The site on this DUF4259 domain-containing protein from Streptomycetaceae poses a problem of mixed chemistry. Its helices and loops set aspartates and glutamates beside small nonpolar patches, so a binder must cover a surface whose charged groups are costly to strip of water. The binder here is an antibody Fv, with VH and VL each numbered sequentially along the chain shown. All structures and binding effects described here are computed predictions rather than measurements.

Target sequence: MGTWGTGPFDNDAAADFADALDDAEPEEREALIRGVLTRTVNATGWLIEEQEAVAAAALVAAQCPGGDLVDTADGPEEPMPVFSDDLRELADKALARIMSDETGSASNWVDPENGKQWQAGLNRLRAVLAPPERSIPLFDVGP

Starting design: VH: QVQLVQSGAEVKKPGASVKVSCKASGYIPSYLKIHWVRQAPGQGLEWMGYIIPGFGITKYNEKFKGKATMTSDTSASTAYMELSSLRSDDTAVYYCARKEHKGKGLAYWGQGTTVTVSS VL: DIVMTQSPSTLSASVGDRVTITCKASQSIGSSLAWYQQKPGKAPKLLISDASSLQSGVPSRFSGSGSGTEFTLTISSLQPDDFATYFCQQYYSSSLTFGQGTKLEIK

Modelled complex:
């Protein structure tokens, strides 16, 4: 897969995922986001959707306090729905799973400096998704 | 380079079922739509619906609800379309198709599967 | 559903002719229109998307124009390889619809 930078949408897989989000019905978009994150969290073997999961996590983080907007040409052009609040935890777990993977895409960087920048970007997303020591309001306790 | 290879021609009797396969030469991402299009002999193209393979999200042209069932097996990079209770007017060529990256049209087509329903 | 109506249904022309095929949508679709060429026994081939954007490898004698409800495919100088059936298709809706087709025949 082509990769041209260390950002969440700086690769072909993430760009293809953005196209799929644009092509989806608005009511399908959260399911696509949830799907790649869930499959990543639950993977018992090789990760096959790592880059898509990072892109999905970046879109979730963009809706969080302190999150950066996703406005790159390779990101989705269509608006994302307001995501269900449980996606924050799911995205954080997916990123943790990706960062713990010793043999997947996280280890494929030819230039180690790009690998460091990529990991720093993931850590930044995680800090937005799961900030330390949060009170849990009643509406955040789930169903 | 994506290639879509479909299963071979089928001859069926009325009332039978048929399942057409569409295999990609590479990985089919769970989130990309696979469209199905039919073409009756001497007729135009008719969109039947799509599947998004990961969760099996489907959308059907109302005309084909109850007739067609679309499924997928992402581990085999294969989409399926099953037609039930076949009638003679189900005789057609059935295509699978998908978009290319950033494209808006259906850039990749299978070679088509001819289904003939006759007594 | 968005109904796509092509005209003419059949067009007879000679090599070297300029030909024009039209497609009308039952509602505005912006520029969300594709054109396909289909030869007998073959799958359709995408020629144009976004009403006017040529696919890679498509000869420059093909062009598309239009927006809203009316669209045109033009072949500026017909070649023997261009005798085929042509379809327009809208993708403004996720429920895709095709025009009925225009058969381009050699005169």
């Amino acid at each position: 897969m082509g990769t041209w930078g260390t950002g969440p949408f700086d690769n072909d897989a993430a760009a293809d995922f953005a196209d799929a989000l644009d092509d989806a019905e608005p009511e399908e978009r959260e399911a696509l986001i949830r799907g790649v994150l869930t499959r990543t969290v639950n993977a018992t073997g090789w990760l096959i959707e790592e880059q898509e999961a990072v892109a999905a996590a970046a879109l979730v983080a963009a809706q969080c306090p302190g999150g950066d907007l996703v406005d790159t040409a390779d990101g989705p052009e269509e608006p994302m729905p307001v995501f269900s609040d449980d996606l924050r935890e799911l995205a954080d777990k997916a990123l943790a799973r990706i960062m713990s993977d010793e043999t997947g895409s996280a280890s494929n960087w030819v230039d180690p400096e790009n690998g460091k920048q990529w990991q720093a970007g993931l850590n930044r997303l995680r800090a937005v998704l799961a900030p330390p020591e949060r009170s849990i309001p009643l509406f955040d306790v789930g169903p | 380079q994506v290639q879509l290879v479909q299963s071979g021609a089928e001859v069926k009797k009325p009332g039978a079922s048929v399942k057409v396969s569409c295999k990609a030469s590479g990985y089919i991402p769970s989130y990309l739509k696979i469209h199905w299009v039919r073409q009756a002999p001497g007729q135009g193209l008719e969109w039947m619906g799509y599947i998004i393979p990961g969760f099996g999200i489907t959308k059907y042209n109302e005309k084909f609800k109850g007739k067609a069932t679309m499924t997928s097996d992402t581990s085999a990079s294969t989409a399926y379309m099953e037609l039930s209770s076949l009638r003679s007017d189900d005789t057609a060529v059935y295509y699978c198709a998908r978009k290319e990256h950033k494209g808006k049209g259906l850039a990749y087509w299978g070679q088509g599967t001819t289904v003939t329903v006759s007594s | 559903d968005i109904v796509m109506t092509q005209s003419p249904s059949t067009l007879s022309a000679s090599v070297g002719d300029r030909v024009t095929i039209t497609c009308k949508a039952s509602q505005s679709i912006g520029s969300s229109l594709a054109w396909y060429q289909q030869k007998p026994g073959k799958a359709p081939k995408l020629l144009i998307s976004d009403a006017s954007s040529l696919q890679s490898g498509v000869p420059s004698r093909f062009s598309g124009s239009g927006s809203g409800t009316e669209f045109t495919l033009t072949i500026s100088s017909l070649q023997p390889d261009d005798f085929a059936t042509y379809f327009c298709q809208q993708y403004y809706s996720s429920s895709l619809t095709f025009g009925q087709g225009t058969k381009l025949e050699i005169k």

Does L to R at position 32 of VH do anything to binding at all? Yes, it is predicted to strengthen it greatly. In CDR-H1, the leucine only grazes target D16 and A20. Arginine forms salt bridges with target D16 and D19, hydrogen-bonds to the D16 backbone and lies against D19 and A20. Pairing these acids apparently outweighs the loss of a salt bridge between VH K59 and target E25. This becomes the best design so far, and VH R32 carries forward.

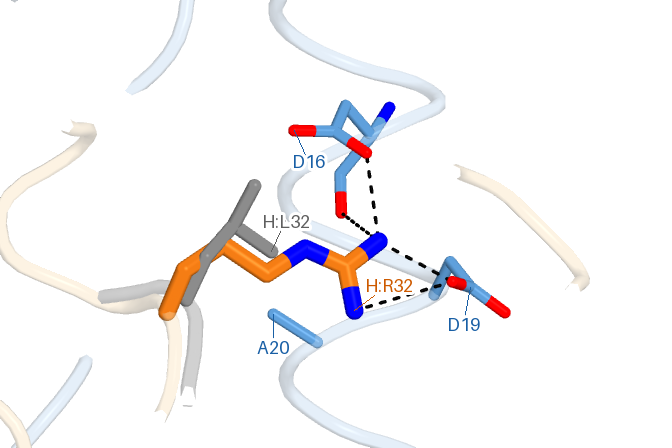
L to R at VH position 32, with the old side chain in gray, the new one in orange and target D16, D19 and A20 in blue. In every panel, a dashed line is a polar contact in that particular model; only those that persist from model to model count as bonds in the text.

Does a design with H to N at position 101 of VH and S to K at position 94 of VL outperform the best design so far? No, it is predicted to underperform. In CDR-H3, histidine touches target A15 and hydrogen-bonds to D16, whereas asparagine merely rests against D16. In CDR-L3, lysine stays against target E25 but loses the serine's hydrogen bond to it. Contacts gained elsewhere do not appear to compensate. Either substitution could be responsible, and neither is kept.

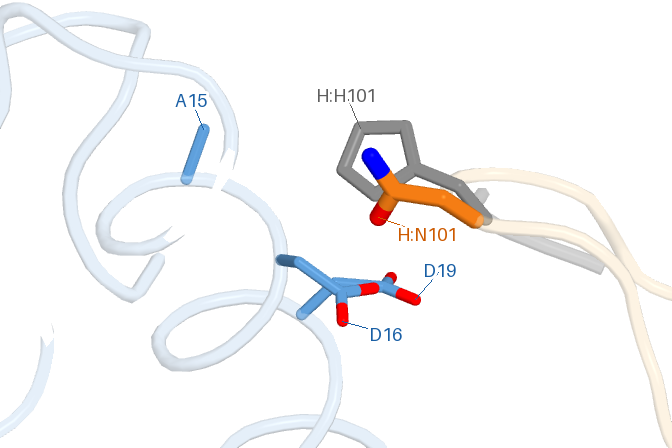
H to N at VH position 101, with target A15, D16 and D19.

Imagine a binder that differs from the best design so far only by H to K at position 101 of VH. How would its affinity compare? Its predicted affinity is roughly unchanged. Lysine still lies against target A15 and D16 but lacks the histidine's hydrogen bond to D16, while VH Y31 gains one to that residue. The added charge finds no salt bridge, which may explain why it brings no benefit. Histidine stays.

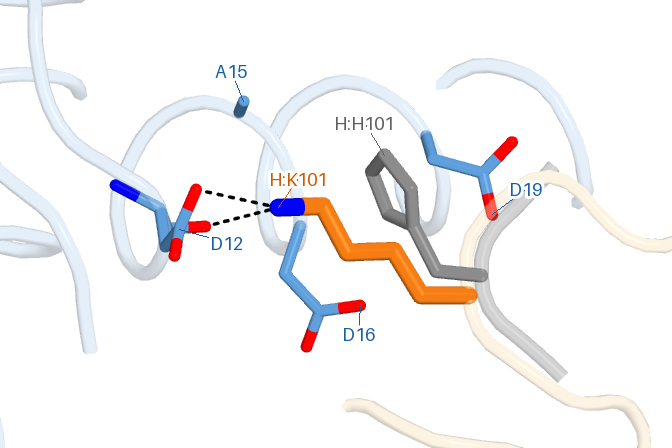
H to K at VH position 101, with target D12, A15, D16 and D19.

Do Y to E at position 31 and G to W at position 54, both in VH, make this a weaker binder? Yes, it is predicted to be far weaker. The tyrosine nestles among target D16, F17, A20 and L32 and hydrogen-bonds to E52, while the CDR-H2 glycine just brushes target R39. The new design cannot be placed reliably on the target. An acid among acids and a bulky ring replacing glycine are both plausible causes, and both substitutions are dropped.

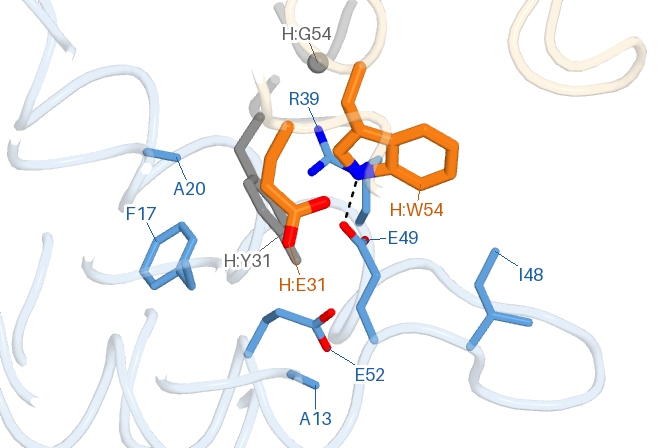
Y to E at VH position 31 and G to W at VH position 54, with target residues including F17, R39 and E52.

With F to L at position 55 of VH and S to Y at position 94 of VL, would the binder lose its grip? Yes, its modelled grip loosens sharply. The CDR-H2 phenylalanine lies along a target helix at A31, R34 and G35, where the small alanine and glycine leave room for a flat ring. The serine hydrogen-bonds to target E25. No dependable pose emerges once both are replaced, so the loss cannot be assigned to either, and the pair is set aside.

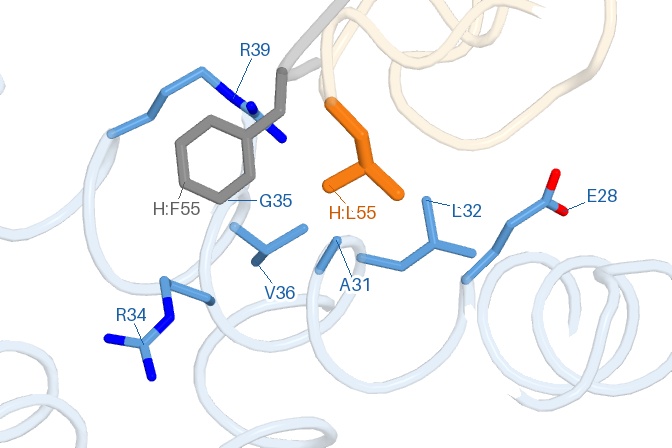
F to L at VH position 55, laid onto the earlier design's pose, with target residues including A31, R34 and G35.

How would you describe the impact of R to Y at position 32 of VH? Negative, according to the prediction. Tyrosine rests against target D16 and A20 but offers neither the arginine's salt bridges to D16 and D19 nor its backbone hydrogen bond. VH Y50 and I57 also lose some packing. Filling this space seems to be worth less than pairing its charges, so arginine remains.

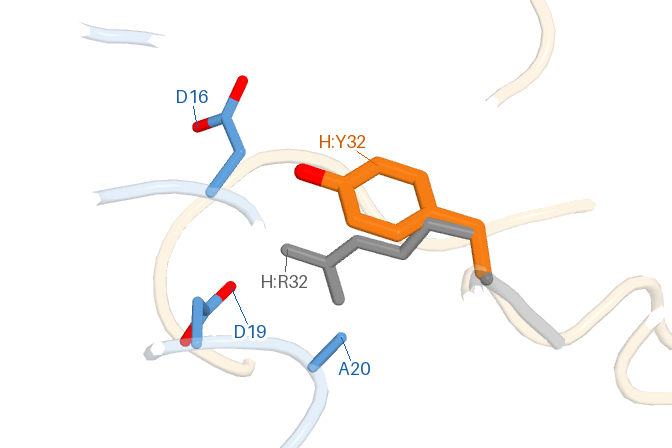
R to Y at VH position 32, with target D16, D19 and A20.

Do Y to F at position 31 and R to L at position 32, both in VH, affect binding at all? Yes, they are predicted to weaken it greatly, and neither is kept. The model finds no trustworthy pose. Phenylalanine lacks the hydroxyl available for bonding to target E52, and leucine cannot form salt bridges with target D16 and D19. Leucine already fares far worse than arginine in the starting design, so this result says little about the hydroxyl alone.

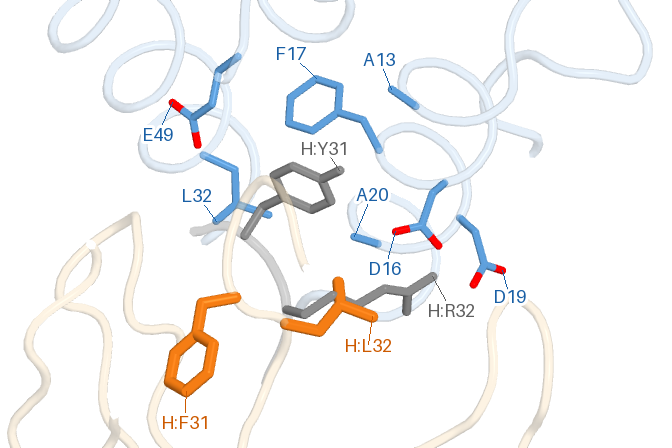
Y to F at VH position 31 and R to L at VH position 32, laid onto the earlier design's pose, with target residues including D16, F17 and D19.

Does a design with R to A at position 32 of VH and A to T at position 51 of VL outperform the best design so far? No, its predicted binding falls far short, and it is set aside. Alanine at VH 32 is too short to take over the arginine's bonds to target D16 and D19, and makes no lasting contact. VL 51, in CDR-L2, has no stable contact before or after. Losing arginine is the likelier cause, though the substitutions are not tested separately.

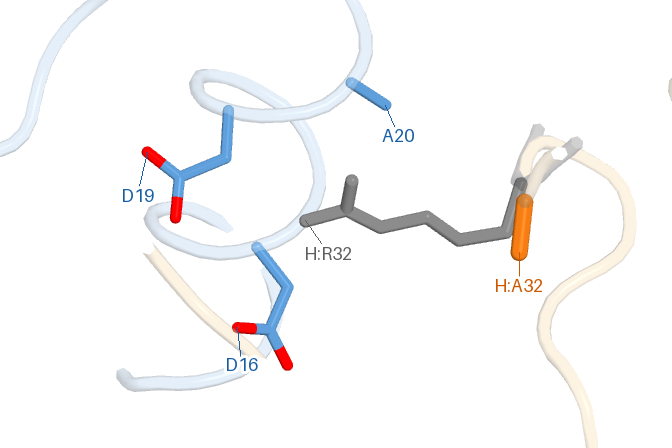
R to A at VH position 32, with target D16, D19 and A20.

Suppose the binder carries I to T at position 57 of VH and S to I at position 94 of VL. How would its affinity compare? It is predicted to be much lower than that of the best design so far, which stands. VH I57, in CDR-H2, leans on target E28 and A31, and VL S94 hydrogen-bonds to target E25. Threonine offers less nonpolar surface and isoleucine has no hydroxyl. Either might matter, but the new pose is too uncertain to tell.

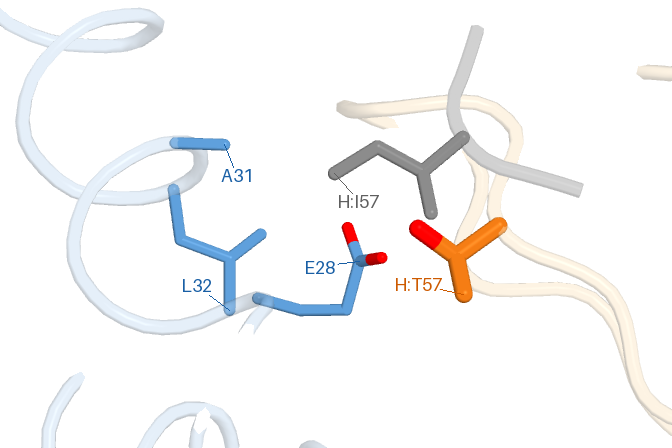
I to T at VH position 57, with target E28, A31 and L32.

Does S to I at position 30 of VH make this a weaker binder? Yes, far weaker by prediction. The CDR-H1 serine hydrogen-bonds to target R39 and E49, whereas isoleucine only presses against target I48 and E49, and the pose shifts. VH Y31 trades its hydrogen bond to target E52 for bonds to R39 and E49, and VH R32 loses its bond to the target D16 backbone. A small polar residue here appears to keep its neighbours in register, and serine is retained.

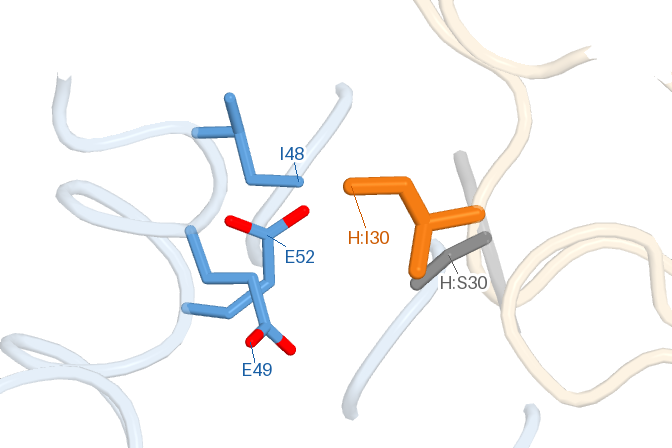
S to I at VH position 30, with the old binder laid onto the new pose, beside target I48, E49 and E52.

If Y to T at position 31 of VH and S to V at position 94 of VL were made, would the binder lose grip? Yes, its grip is expected to loosen. Threonine still reaches target F17 and L32 but gives up the tyrosine's contacts with D16, A20 and E52. Valine touches target E25 without the serine's hydrogen bond. Both losses may contribute, and neither substitution carries forward.

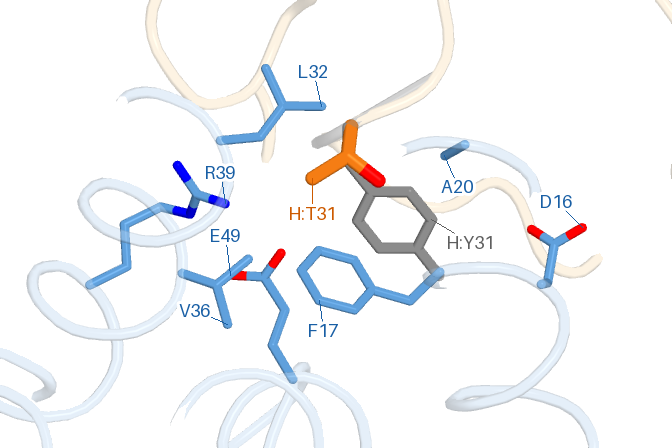
Y to T at VH position 31, with target residues including D16, F17, A20 and L32.

What is the impact of Y to L at both positions 27 and 31 of VH? It is predicted to be negative, so both tyrosines stay. VH Y27 only skims target I48 and E49, and its replacement makes no persistent contact. Of the broad footprint at VH 31, leucine keeps only target F17. VH S30 also exchanges its bonds to target R39 and E49 for one to D16. Position 31 looks the likelier cause, although this design does not isolate it.

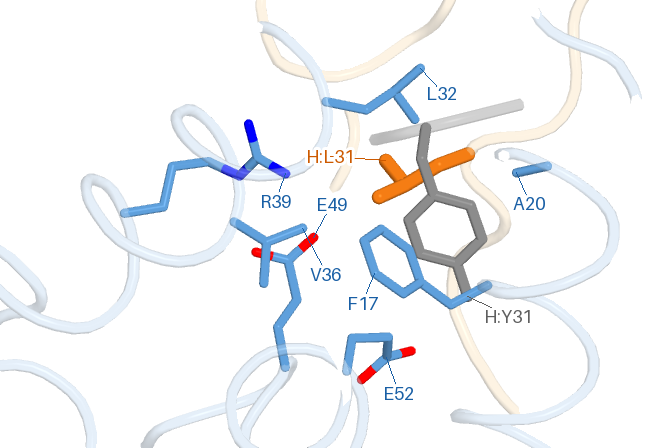
Y to L at VH position 31, with target residues including F17, A20, L32 and E52.

Do H to F at position 101 of VH and G to S at position 30 of VL do anything to binding? Yes, they are predicted to strengthen it. Phenylalanine gives up the hydrogen bond to target D16 but extends its packing from A15 and D16 to D19. VH Y31 gains a hydrogen bond to target D16 and the VH G54 backbone gains one to target R39, while VH K33 loses its salt bridge to target D23. VL 30, in CDR-L1, has no lasting contact in either form, so the ring is the more plausible contributor, though that is unproven. Both substitutions carry forward into the new best design so far.

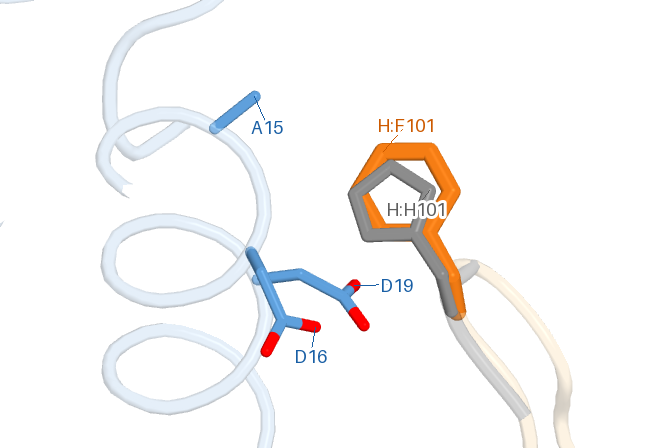
H to F at VH position 101, with target A15, D16 and D19.

Does a design with Y to R at position 50 of VH outperform the best design so far? No, it is predicted to underperform. The CDR-H2 tyrosine both lies against target E28 and hydrogen-bonds to it. Arginine replaces this with a salt bridge, and VH K33 regains its bridge to target D23. The ring's fit may be worth more than these charge pairs, and tyrosine is kept.

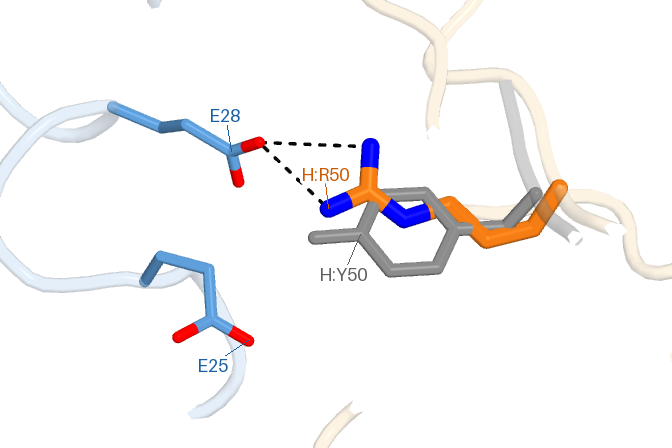
Y to R at VH position 50, with target E25 and E28.

Imagine changing only F to W at position 101 of VH. How would affinity compare? Its computed value is lower than that of the best design so far. Tryptophan covers the same target residues, A15, D16 and D19, and VH K33 recovers its salt bridge to target D23. The contacts do not explain the decline. Phenylalanine stays.

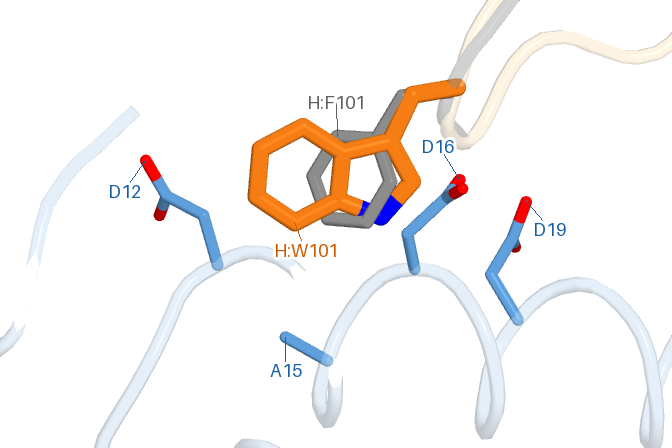
F to W at VH position 101, with target D12, A15, D16 and D19.

Would S to R at position 94 of VL make this a weaker binder? Yes, the prediction is for weaker binding. Arginine hydrogen-bonds to the target backbone at D22, D23 and A24, but loses the serine's bond to E25 and approaches the like charge of target R29. Although VH K33 and K59 gain salt bridges, VH Y31 leaves target L32 and VH G54 loses its bond to target R39. Repulsion and these lost contacts may outweigh the gains, and serine remains.

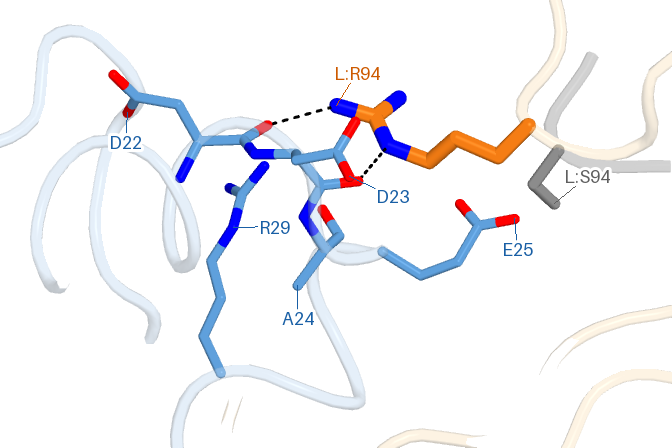
S to R at VL position 94, with target D22, D23, A24, E25 and R29.

With R to F at position 32 and K to G at position 33, both in VH, would the binder lose grip? Yes, its modelled grip loosens greatly, and both substitutions are dropped. No convincing bound arrangement is found. Phenylalanine cannot reproduce the arginine's salt bridges to target D16 and D19, and glycine removes the lysine that hydrogen-bonds to the target D23 backbone. The result agrees with the other replacements of VH R32, but the lysine's share is unknown.

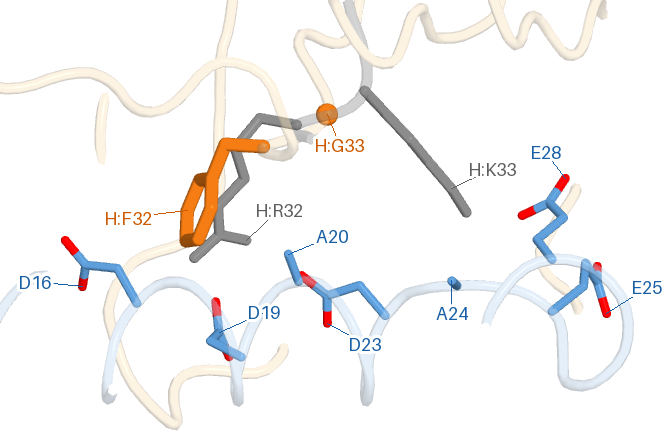
R to F at VH position 32 and K to G at VH position 33, with target residues including D16, D19 and D23.

The best design overall combines L to R at position 32 and H to F at position 101 of VH with G to S at position 30 of VL. It is predicted to bind far better than the start, with a confidently modelled interface.

Final design: VH: QVQLVQSGAEVKKPGASVKVSCKASGYIPSYRKIHWVRQAPGQGLEWMGYIIPGFGITKYNEKFKGKATMTSDTSASTAYMELSSLRSDDTAVYYCARKEFKGKGLAYWGQGTTVTVSS VL: DIVMTQSPSTLSASVGDRVTITCKASQSISSSLAWYQQKPGKAPKLLISDASSLQSGVPSRFSGSGSGTEFTLTISSLQPDDFATYFCQQYYSSSLTFGQGTKLEIK

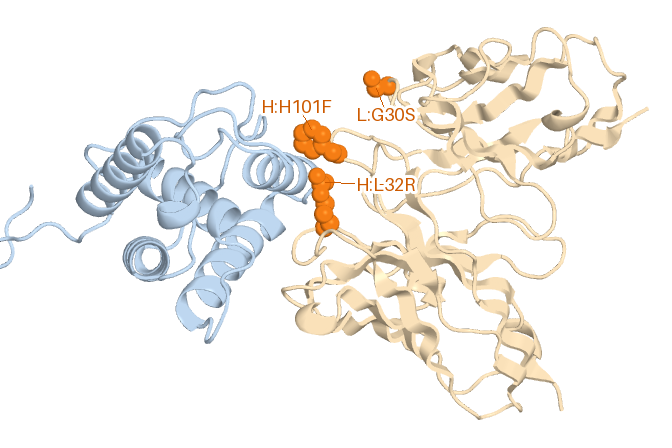
The whole final complex, with the target in pale blue, the binder in pale orange and the side chains that differ from the start as orange spheres.

The predictions favor an interface built around CDR-H1. At VH 32 they favor arginine, which pairs with target D16 and D19 and gives the clearest gain from a single substitution. Beside it they favor a small hydrogen-bonding serine at VH 30, facing target R39 and E49. Tyrosine at VH 31 spans target F17, A20 and L32 while bonding to D16 and E52, though its support comes only from paired substitutions.

Around this core, the predictions favor tyrosine at VH 50 against target E28, phenylalanine over the larger tryptophan at VH 101, and serine at VL 94 for its hydrogen bond to target E25. Nonpolar VH I52, F55 and I57 cover the target helix from E28 to R39 and seem worth keeping, although none is tested alone.

They disfavor uncharged replacements at VH 32, nonpolar bulk at VH 30 and designs that remove the ring at VH 31. They also give no support to adding positive charge simply because the site is acidic: lysine at VH 101 leaves predicted binding about the same, and arginine at VH 50 or VL 94 lowers it. Charge appears to help where it reaches the target's acids without giving up a well-fitted contact or approaching another positive group.